The starting design was a 121-residue nanobody that sat across the helices and strands of its target, a ferrous iron transporter FeoA-like domain-containing protein from Bacillota. All structures and outcomes described here were computed, and none was measured.

Target sequence: MPLSMCQIGSTVILKDFMLSPELINRLYCLGMIKGAFIKVISVEYNGPMTIELLGSKIALGYDIISNIQVVTSKYHS

Starting nanobody sequence: EVQLLESGGGLVQPGGSLRLSCAASGFTFSDYVMSWVRQAPGKGPEWVSGIHGSSGTAYYAASVKGRFTISRDNSKNTLYLQMNSLRAEDTAVYYCARMAIGLDYSPGSPRGQGTLVTVSS

Residues were numbered sequentially along each chain, without an antibody numbering scheme. In CDR1, Asp31 and Val33 made backbone hydrogen bonds with target Lys57, and Asp31 added a salt bridge. In CDR2, His52 hydrogen-bonded to target Leu30 and Ser56. In CDR3, Met99 and Ile101 paired with the backbone of target Ala59, while their side chains together covered target Leu30, Ile58, Leu60 and Ile64. Framework Trp47 rested against target Arg26. Each variant was built on, and compared with, the best design so far, termed the incumbent.

In silico, Tyr59Ala + Pro107Trp raised affinity for the target, and this variant became the incumbent. Alanine gave up the tyrosine's hydrogen bond to the backbone of target Cys29 but still lay against Cys29 and Leu30. Binder position 107 made no lasting contact as either proline or tryptophan. Elsewhere, binder His52 gained packing with target Leu30, and binder Ile101 with target Ile58, suggesting a closer fit that could not be assigned to either substitution alone.

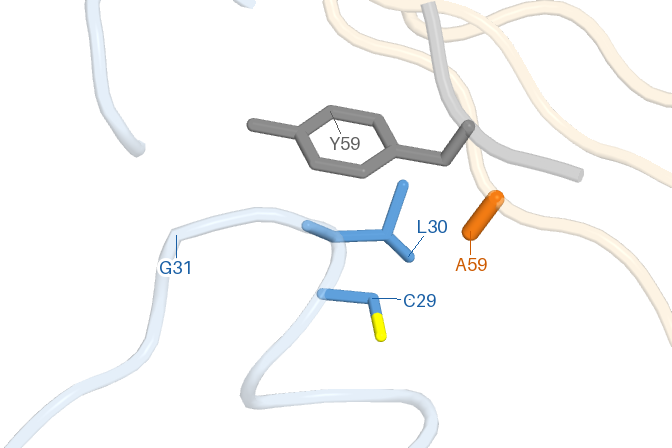
Tyr59Ala beside target Cys29, Leu30 and Gly31, with the old side chain gray, the new one orange and target residues blue. These views use one predicted model apiece and draw its polar contacts as dashes; the discussion ignores those that don't recur across predictions.

Introducing Tyr32Glu + Gly102Thr greatly decreased predicted affinity. Tyr32 had leaned on target Lys57, and Gly102 had grazed target Gly61, Asp63 and Ile64. The variant could not be placed reliably, so the loss of aromatic packing and crowding by threonine remained only possible causes.

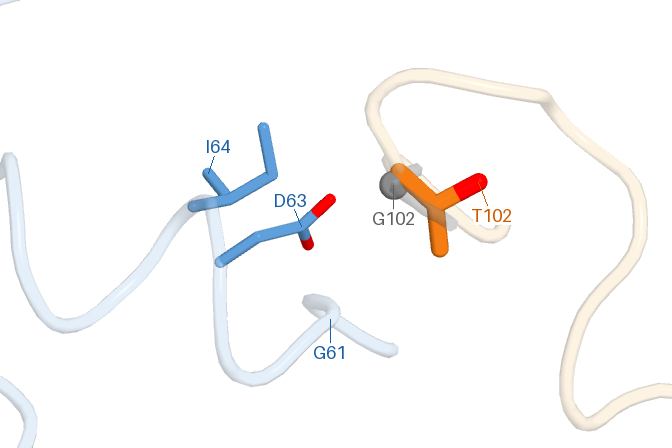
Gly102Thr with target Gly61, Asp63 and Ile64.

The Tyr32Leu + Ser54Phe variant was predicted to bind far less tightly than the incumbent. It again removed the ring beside target Lys57, and it added bulk where serine had only brushed target Leu54 and Ser56. No dependable complex emerged to show which change mattered.

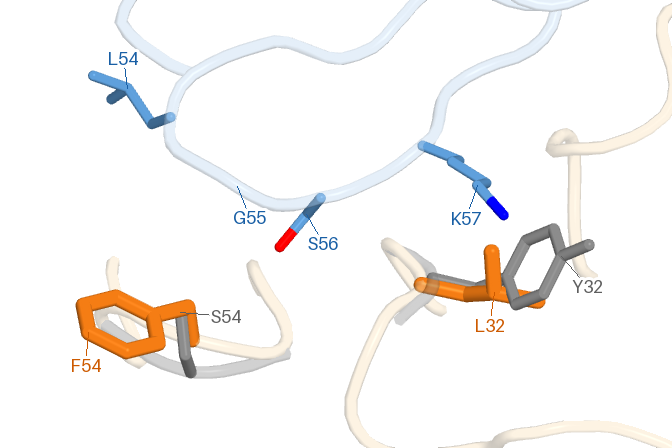
Tyr32Leu + Ser54Phe laid onto the incumbent's pose, with target Leu54, Gly55, Ser56 and Lys57.

Under Gly50Glu + Ile101Thr, modelled binding was much worse. Gly50 had lain just within reach of target Leu30, and Ile101 had nestled among target Leu27, Ile58, Leu60 and Ile64. The new arrangement was uncertain, but both substitutions brought polar groups to a hydrophobic surface, where shedding water would probably be costly.

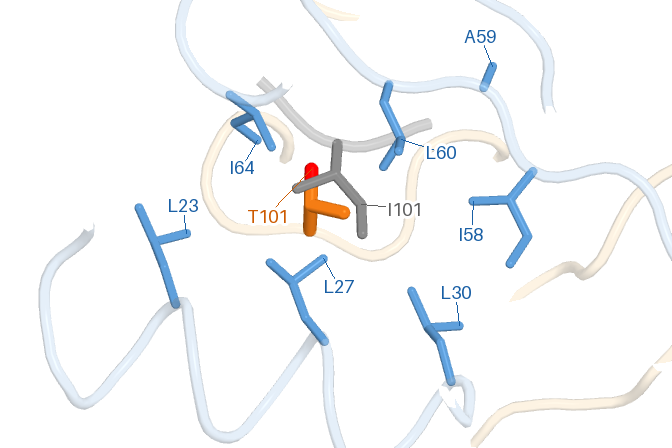
Ile101Thr with target residues including Leu27, Ile58, Leu60 and Ile64.

For Ala59Val + Leu103Phe, the prediction was essentially flat, and the incumbent was kept. Valine touched target Cys29 and Leu30 as alanine had. Leu103, which in the incumbent lay against target Asp63, lost that packing on becoming phenylalanine but kept its backbone hydrogen bond, an interaction that requires no particular side chain.

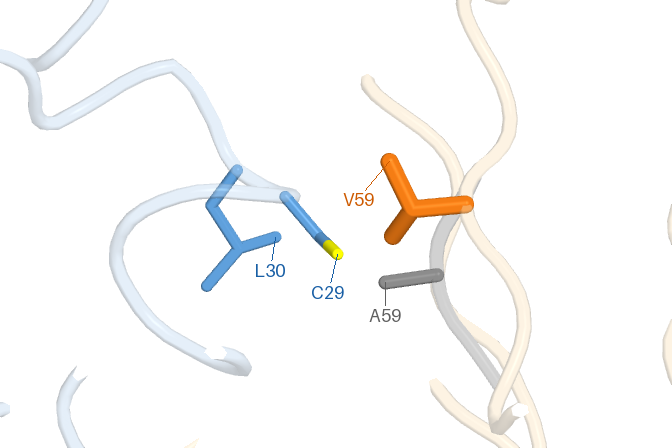
Ala59Val with target Cys29 and Leu30.

In silico, Ala100Leu + Asp104Arg left affinity about the same, and neither substitution was retained. Leucine extended the alanine's contact with target Ala59 to Pro48 and Leu60. Binder position 104 stayed peripheral, trading glancing contacts around target Gly61 for one with Asp63. Binder Ile101 and Leu103 also gained packing, yet the additional contacts brought no evident benefit.

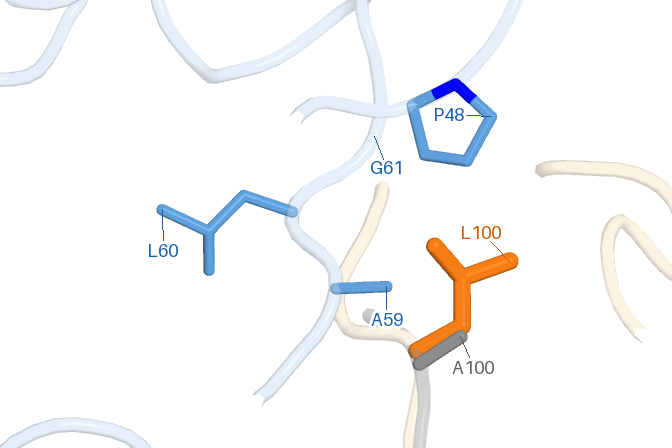
Ala100Leu with target Pro48, Ala59, Leu60 and Gly61.

Introducing Gly53Ala + Ala100Asp sharply decreased computed affinity and left no trustworthy pose. The Gly53 backbone had hydrogen-bonded to target Ser56, and Ala100 had touched target Ala59. Alanine may have strained a turn suited to glycine, or aspartate may have been poorly accommodated against the target strand.

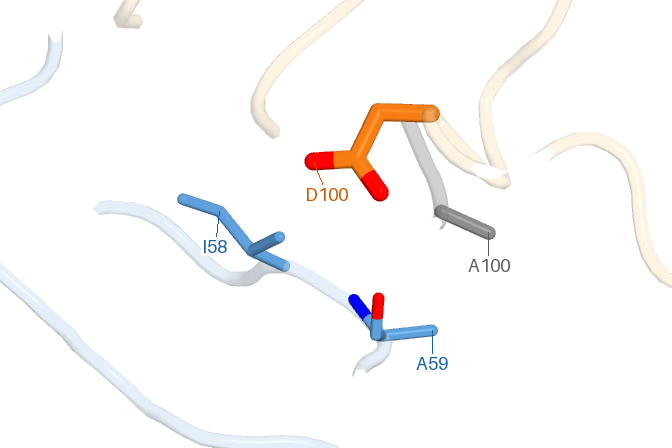
Ala100Asp laid onto the incumbent's pose, with target Ile58 and Ala59.

The Val33His + Ile101Ala variant was expected to bind much less tightly. Valine had fitted against target Ser56 and Ile58, where histidine would be larger and more polar. Alanine removed most of the side chain that had reached target Leu27, Ile58, Leu60 and Ile64. Either could have disrupted packing, although no reliable structure was available to confirm it.

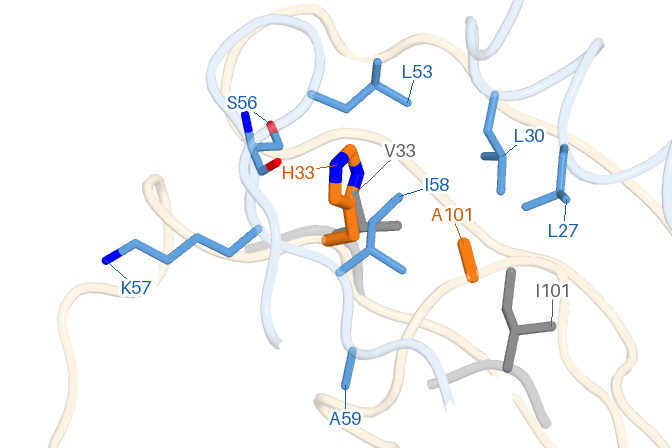
Val33His + Ile101Ala laid onto the incumbent's pose, with target residues including Leu27, Leu30, Ser56 and Ile58.

Under His52Gln + Gly102Asp, predicted binding was worse. Glutamine preserved the hydrogen bonds to target Leu30 and Ser56 and added one to the Leu53 backbone, but it lost the ring's packing against Leu30, Leu54 and Ser56. The new aspartate also placed a negative charge near target Asp63, a likely source of repulsion.

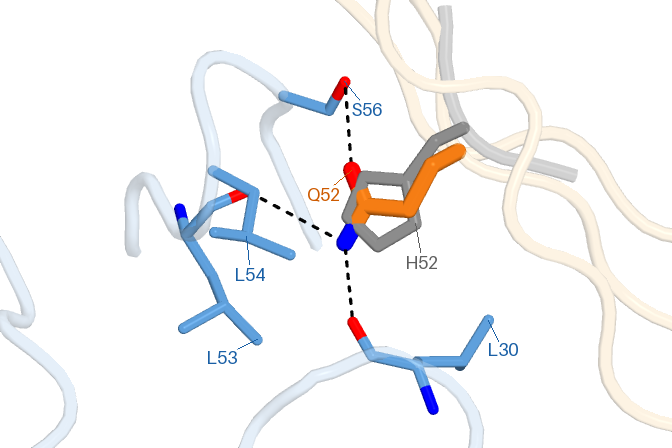
His52Gln with target Leu30, Leu53, Leu54 and Ser56.

For His52Gln + Ala59Met, computed binding was down. Here glutamine retained only the hydrogen bond to the backbone of target Leu30, while methionine met target Cys29 and Leu30 as alanine had. The contacts therefore pointed to the loss of histidine, although that substitution was never examined alone.

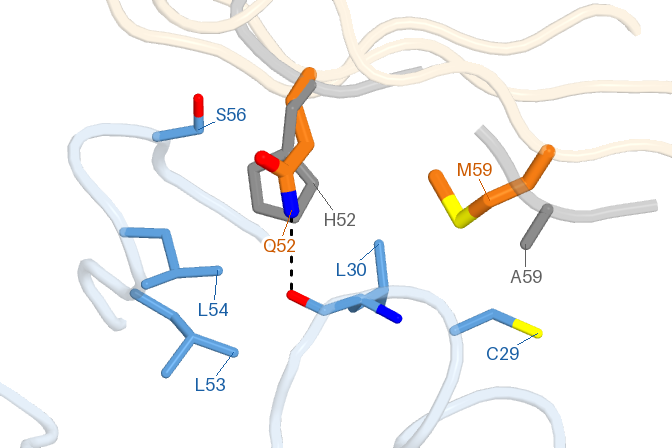
His52Gln + Ala59Met with target Cys29, Leu30, Leu53, Leu54 and Ser56.

In silico, Gly50Trp + His52Tyr lowered affinity. Tyrosine reproduced the histidine's packing and its bond to target Leu30, but not the hydrogen bond to Ser56. Tryptophan reached target Cys29 and Leu30, while binder Val33 and Ala59 lost packing with target Ser56 and Leu30, respectively. Of the residues tried at binder position 52, only histidine combined ring packing with both hydrogen bonds.

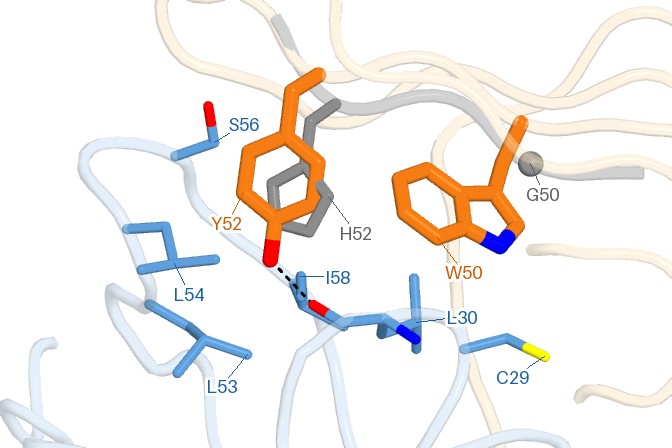
Gly50Trp + His52Tyr with target residues including Cys29, Leu30, Leu54 and Ser56.

Introducing Val33Phe + Asp104Arg greatly decreased modelled affinity. Phenylalanine kept the backbone bond to target Lys57 but exchanged contact with Ser56 for Leu30, and arginine engaged target Asp63. The nanobody shifted, and its His52, Ala59 and Met99 all lost their packing against target Leu30. Because Asp104Arg had appeared in a neutral variant, the bulky phenylalanine was the likelier cause.

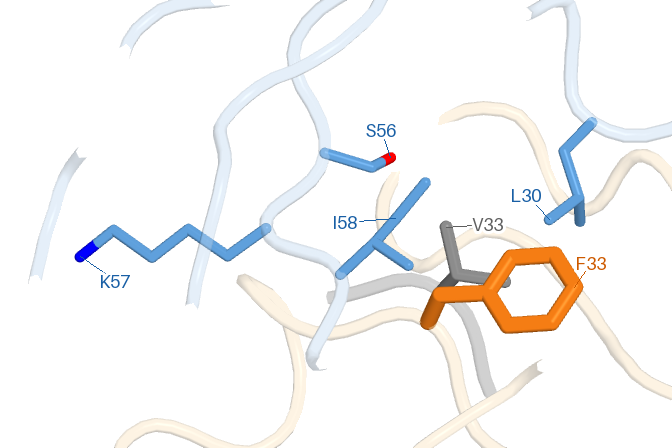
Val33Phe with target Leu30, Ser56, Lys57 and Ile58.

The Ala58Pro + Leu103Tyr variant was predicted to bind more tightly and became the incumbent. Proline, like alanine, only skimmed target Cys29. Tyrosine kept the backbone hydrogen bond to target Asp63 without the leucine's packing. Proline may have stiffened CDR2, but the contacts did not explain the gain.

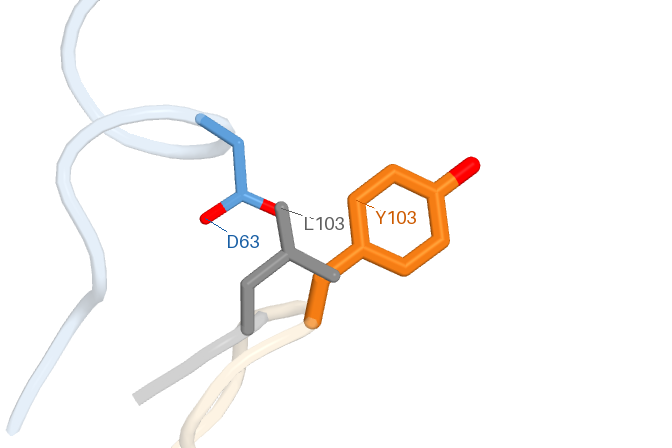
Leu103Tyr with target Asp63.

Under Val33Tyr + Ala100Glu, computed binding was far worse. Tyrosine reached target Leu30, as phenylalanine had, and glutamate formed a salt bridge with target Arg26 and a backbone bond with target Ala59. The nanobody moved again, bringing its Tyr103 to target Ser20, while its Met99 lost both target Leu30 and the backbone bond to target Ala59. A large ring at position 33 thus seemed to displace neighbouring contacts, at a cost the new interactions did not repay.

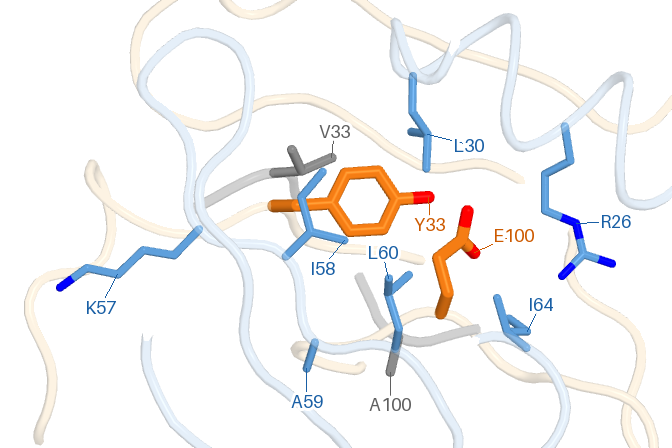
Val33Tyr + Ala100Glu with target residues including Arg26, Leu30, Ile58 and Ala59.

For Asp31Gln + Ile101Tyr, predicted binding was steeply down, with no credible pose. Glutamine removed the charge that had paired with target Lys57. Tyrosine put a large, hydroxyl-bearing ring where isoleucine had fitted among target Leu27, Leu60 and Ile64, and it may have overfilled that space.

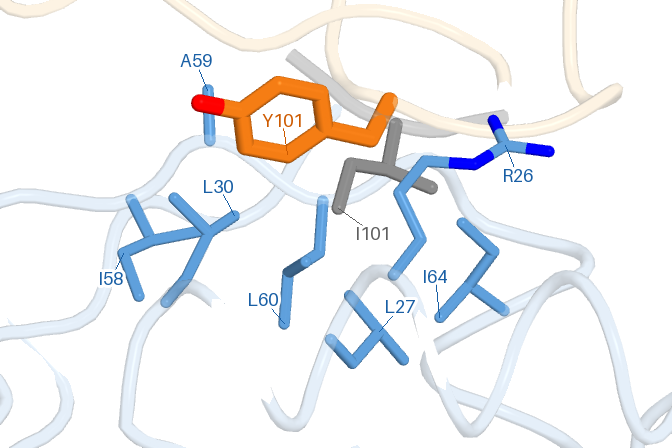
Ile101Tyr with target residues including Leu27, Leu30, Leu60 and Ile64.

In silico, Met99Glu + Tyr103Arg raised affinity, and both substitutions were carried forward. Glutamate preserved the methionine's packing with target Leu30 and its backbone bond to target Ala59, while adding contact with Ile58 and a salt bridge to Arg26. Arginine simply maintained the backbone bond to target Asp63, and binder Ala100 lost its packing with target Ala59. The salt bridge was the most plausible explanation, though the two substitutions were not separated.

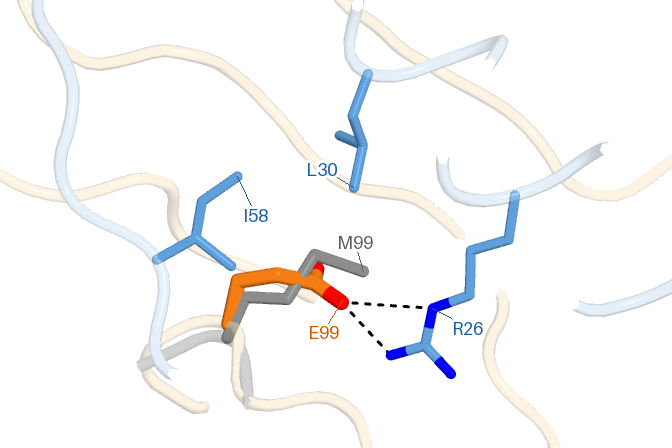
Met99Glu with target Arg26, Leu30 and Ile58.

Introducing Glu99Ile + Tyr105Phe greatly decreased expected affinity. Isoleucine still covered target Leu30 and Ile58 but lost the salt bridge to Arg26 and the backbone bond to target Ala59. Tyr105 had rested against target Pro48 and Gly61 in the incumbent, whereas phenylalanine, lacking only the hydroxyl, made no persistent contact.

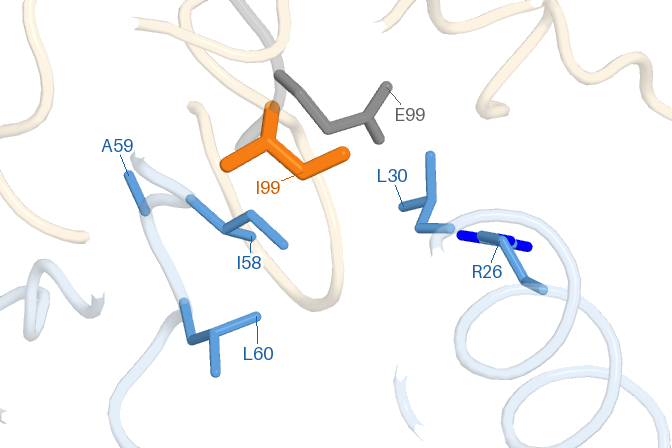
Glu99Ile with target Arg26, Leu30, Ile58, Ala59 and Leu60.

The Val33Gly + Ile101Phe variant was predicted to bind far less tightly. Glycine removed the side chain that had met target Ser56 and Ile58, and phenylalanine replaced a branched residue lodged among target Arg26, Leu27, Leu60 and Ile64. The complex could not be modelled with confidence, but a gap at one site and crowding at the other were both plausible.

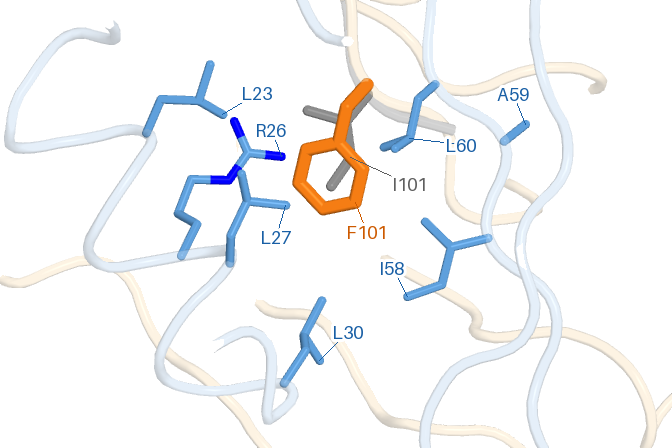
Ile101Phe with target residues including Arg26, Leu27, Ile58 and Leu60.

Under Glu99Trp + Tyr105Leu, modelled binding was much worse. Tryptophan kept the backbone bond to target Ala59 and extended the packing to target Leu27, but it forfeited the salt bridge with Arg26. Leucine did not hold target Pro48 or Gly61, and binder Ile101 exchanged target Leu60 for Leu23. The added hydrophobic bulk apparently could not offset these losses.

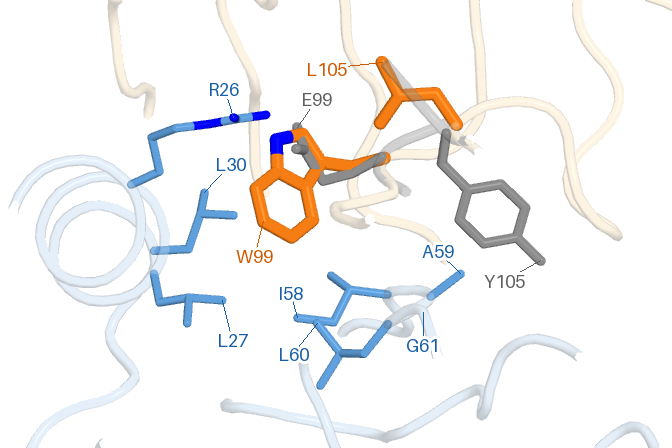
Glu99Trp + Tyr105Leu with target residues including Arg26, Leu27, Leu30, Ile58 and Gly61.

The best design overall carried Ala58Pro + Tyr59Ala + Met99Glu + Leu103Arg + Pro107Trp relative to the start. It was predicted to bind far better than the starting design, and its interface was modelled with confidence.

Final nanobody sequence: EVQLLESGGGLVQPGGSLRLSCAASGFTFSDYVMSWVRQAPGKGPEWVSGIHGSSGTPAYAASVKGRFTISRDNSKNTLYLQMNSLRAEDTAVYYCAREAIGRDYSWGSPRGQGTLVTVSS

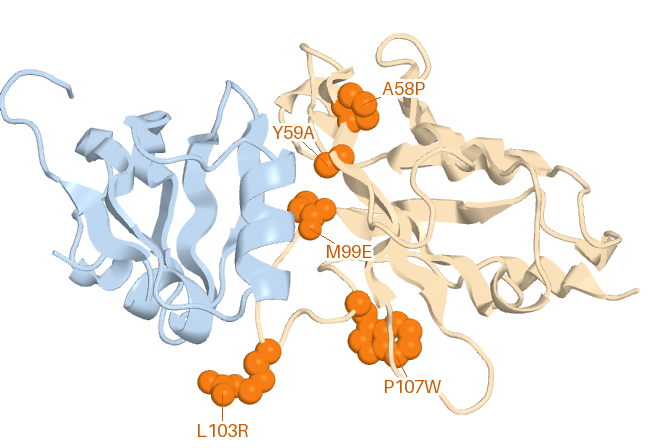
The final complex, with the target pale blue, the binder pale orange and side chains that differ from the start as orange spheres.

Taken together, the predictions favoured a binder that paired its backbone with target Lys57, Ala59 and Gly61 and covered the adjacent hydrophobic surface with medium-sized, branched side chains, namely Val33 and Ile101. They favoured histidine at position 52, for packing and hydrogen bonding together, and acidic residues at 31 and 99, opposite target Lys57 and Arg26. The best design also kept tyrosine at 32, against target Lys57, and at 105, against target Pro48 and Gly61. Binder positions 59 and 103 accepted more variety.

The predictions disfavoured smaller, polar or aromatic replacements at 33 and 101, side chains in place of the glycines at 50, 53 and 102, an acid at 100 or close to target Asp63, and the exchange of Glu99 for a bulky hydrophobic residue. Because every variant carried two substitutions, each of these preferences remained an inference. Across the series, side chains that matched the target in size and charge fared better than those that merely added contact.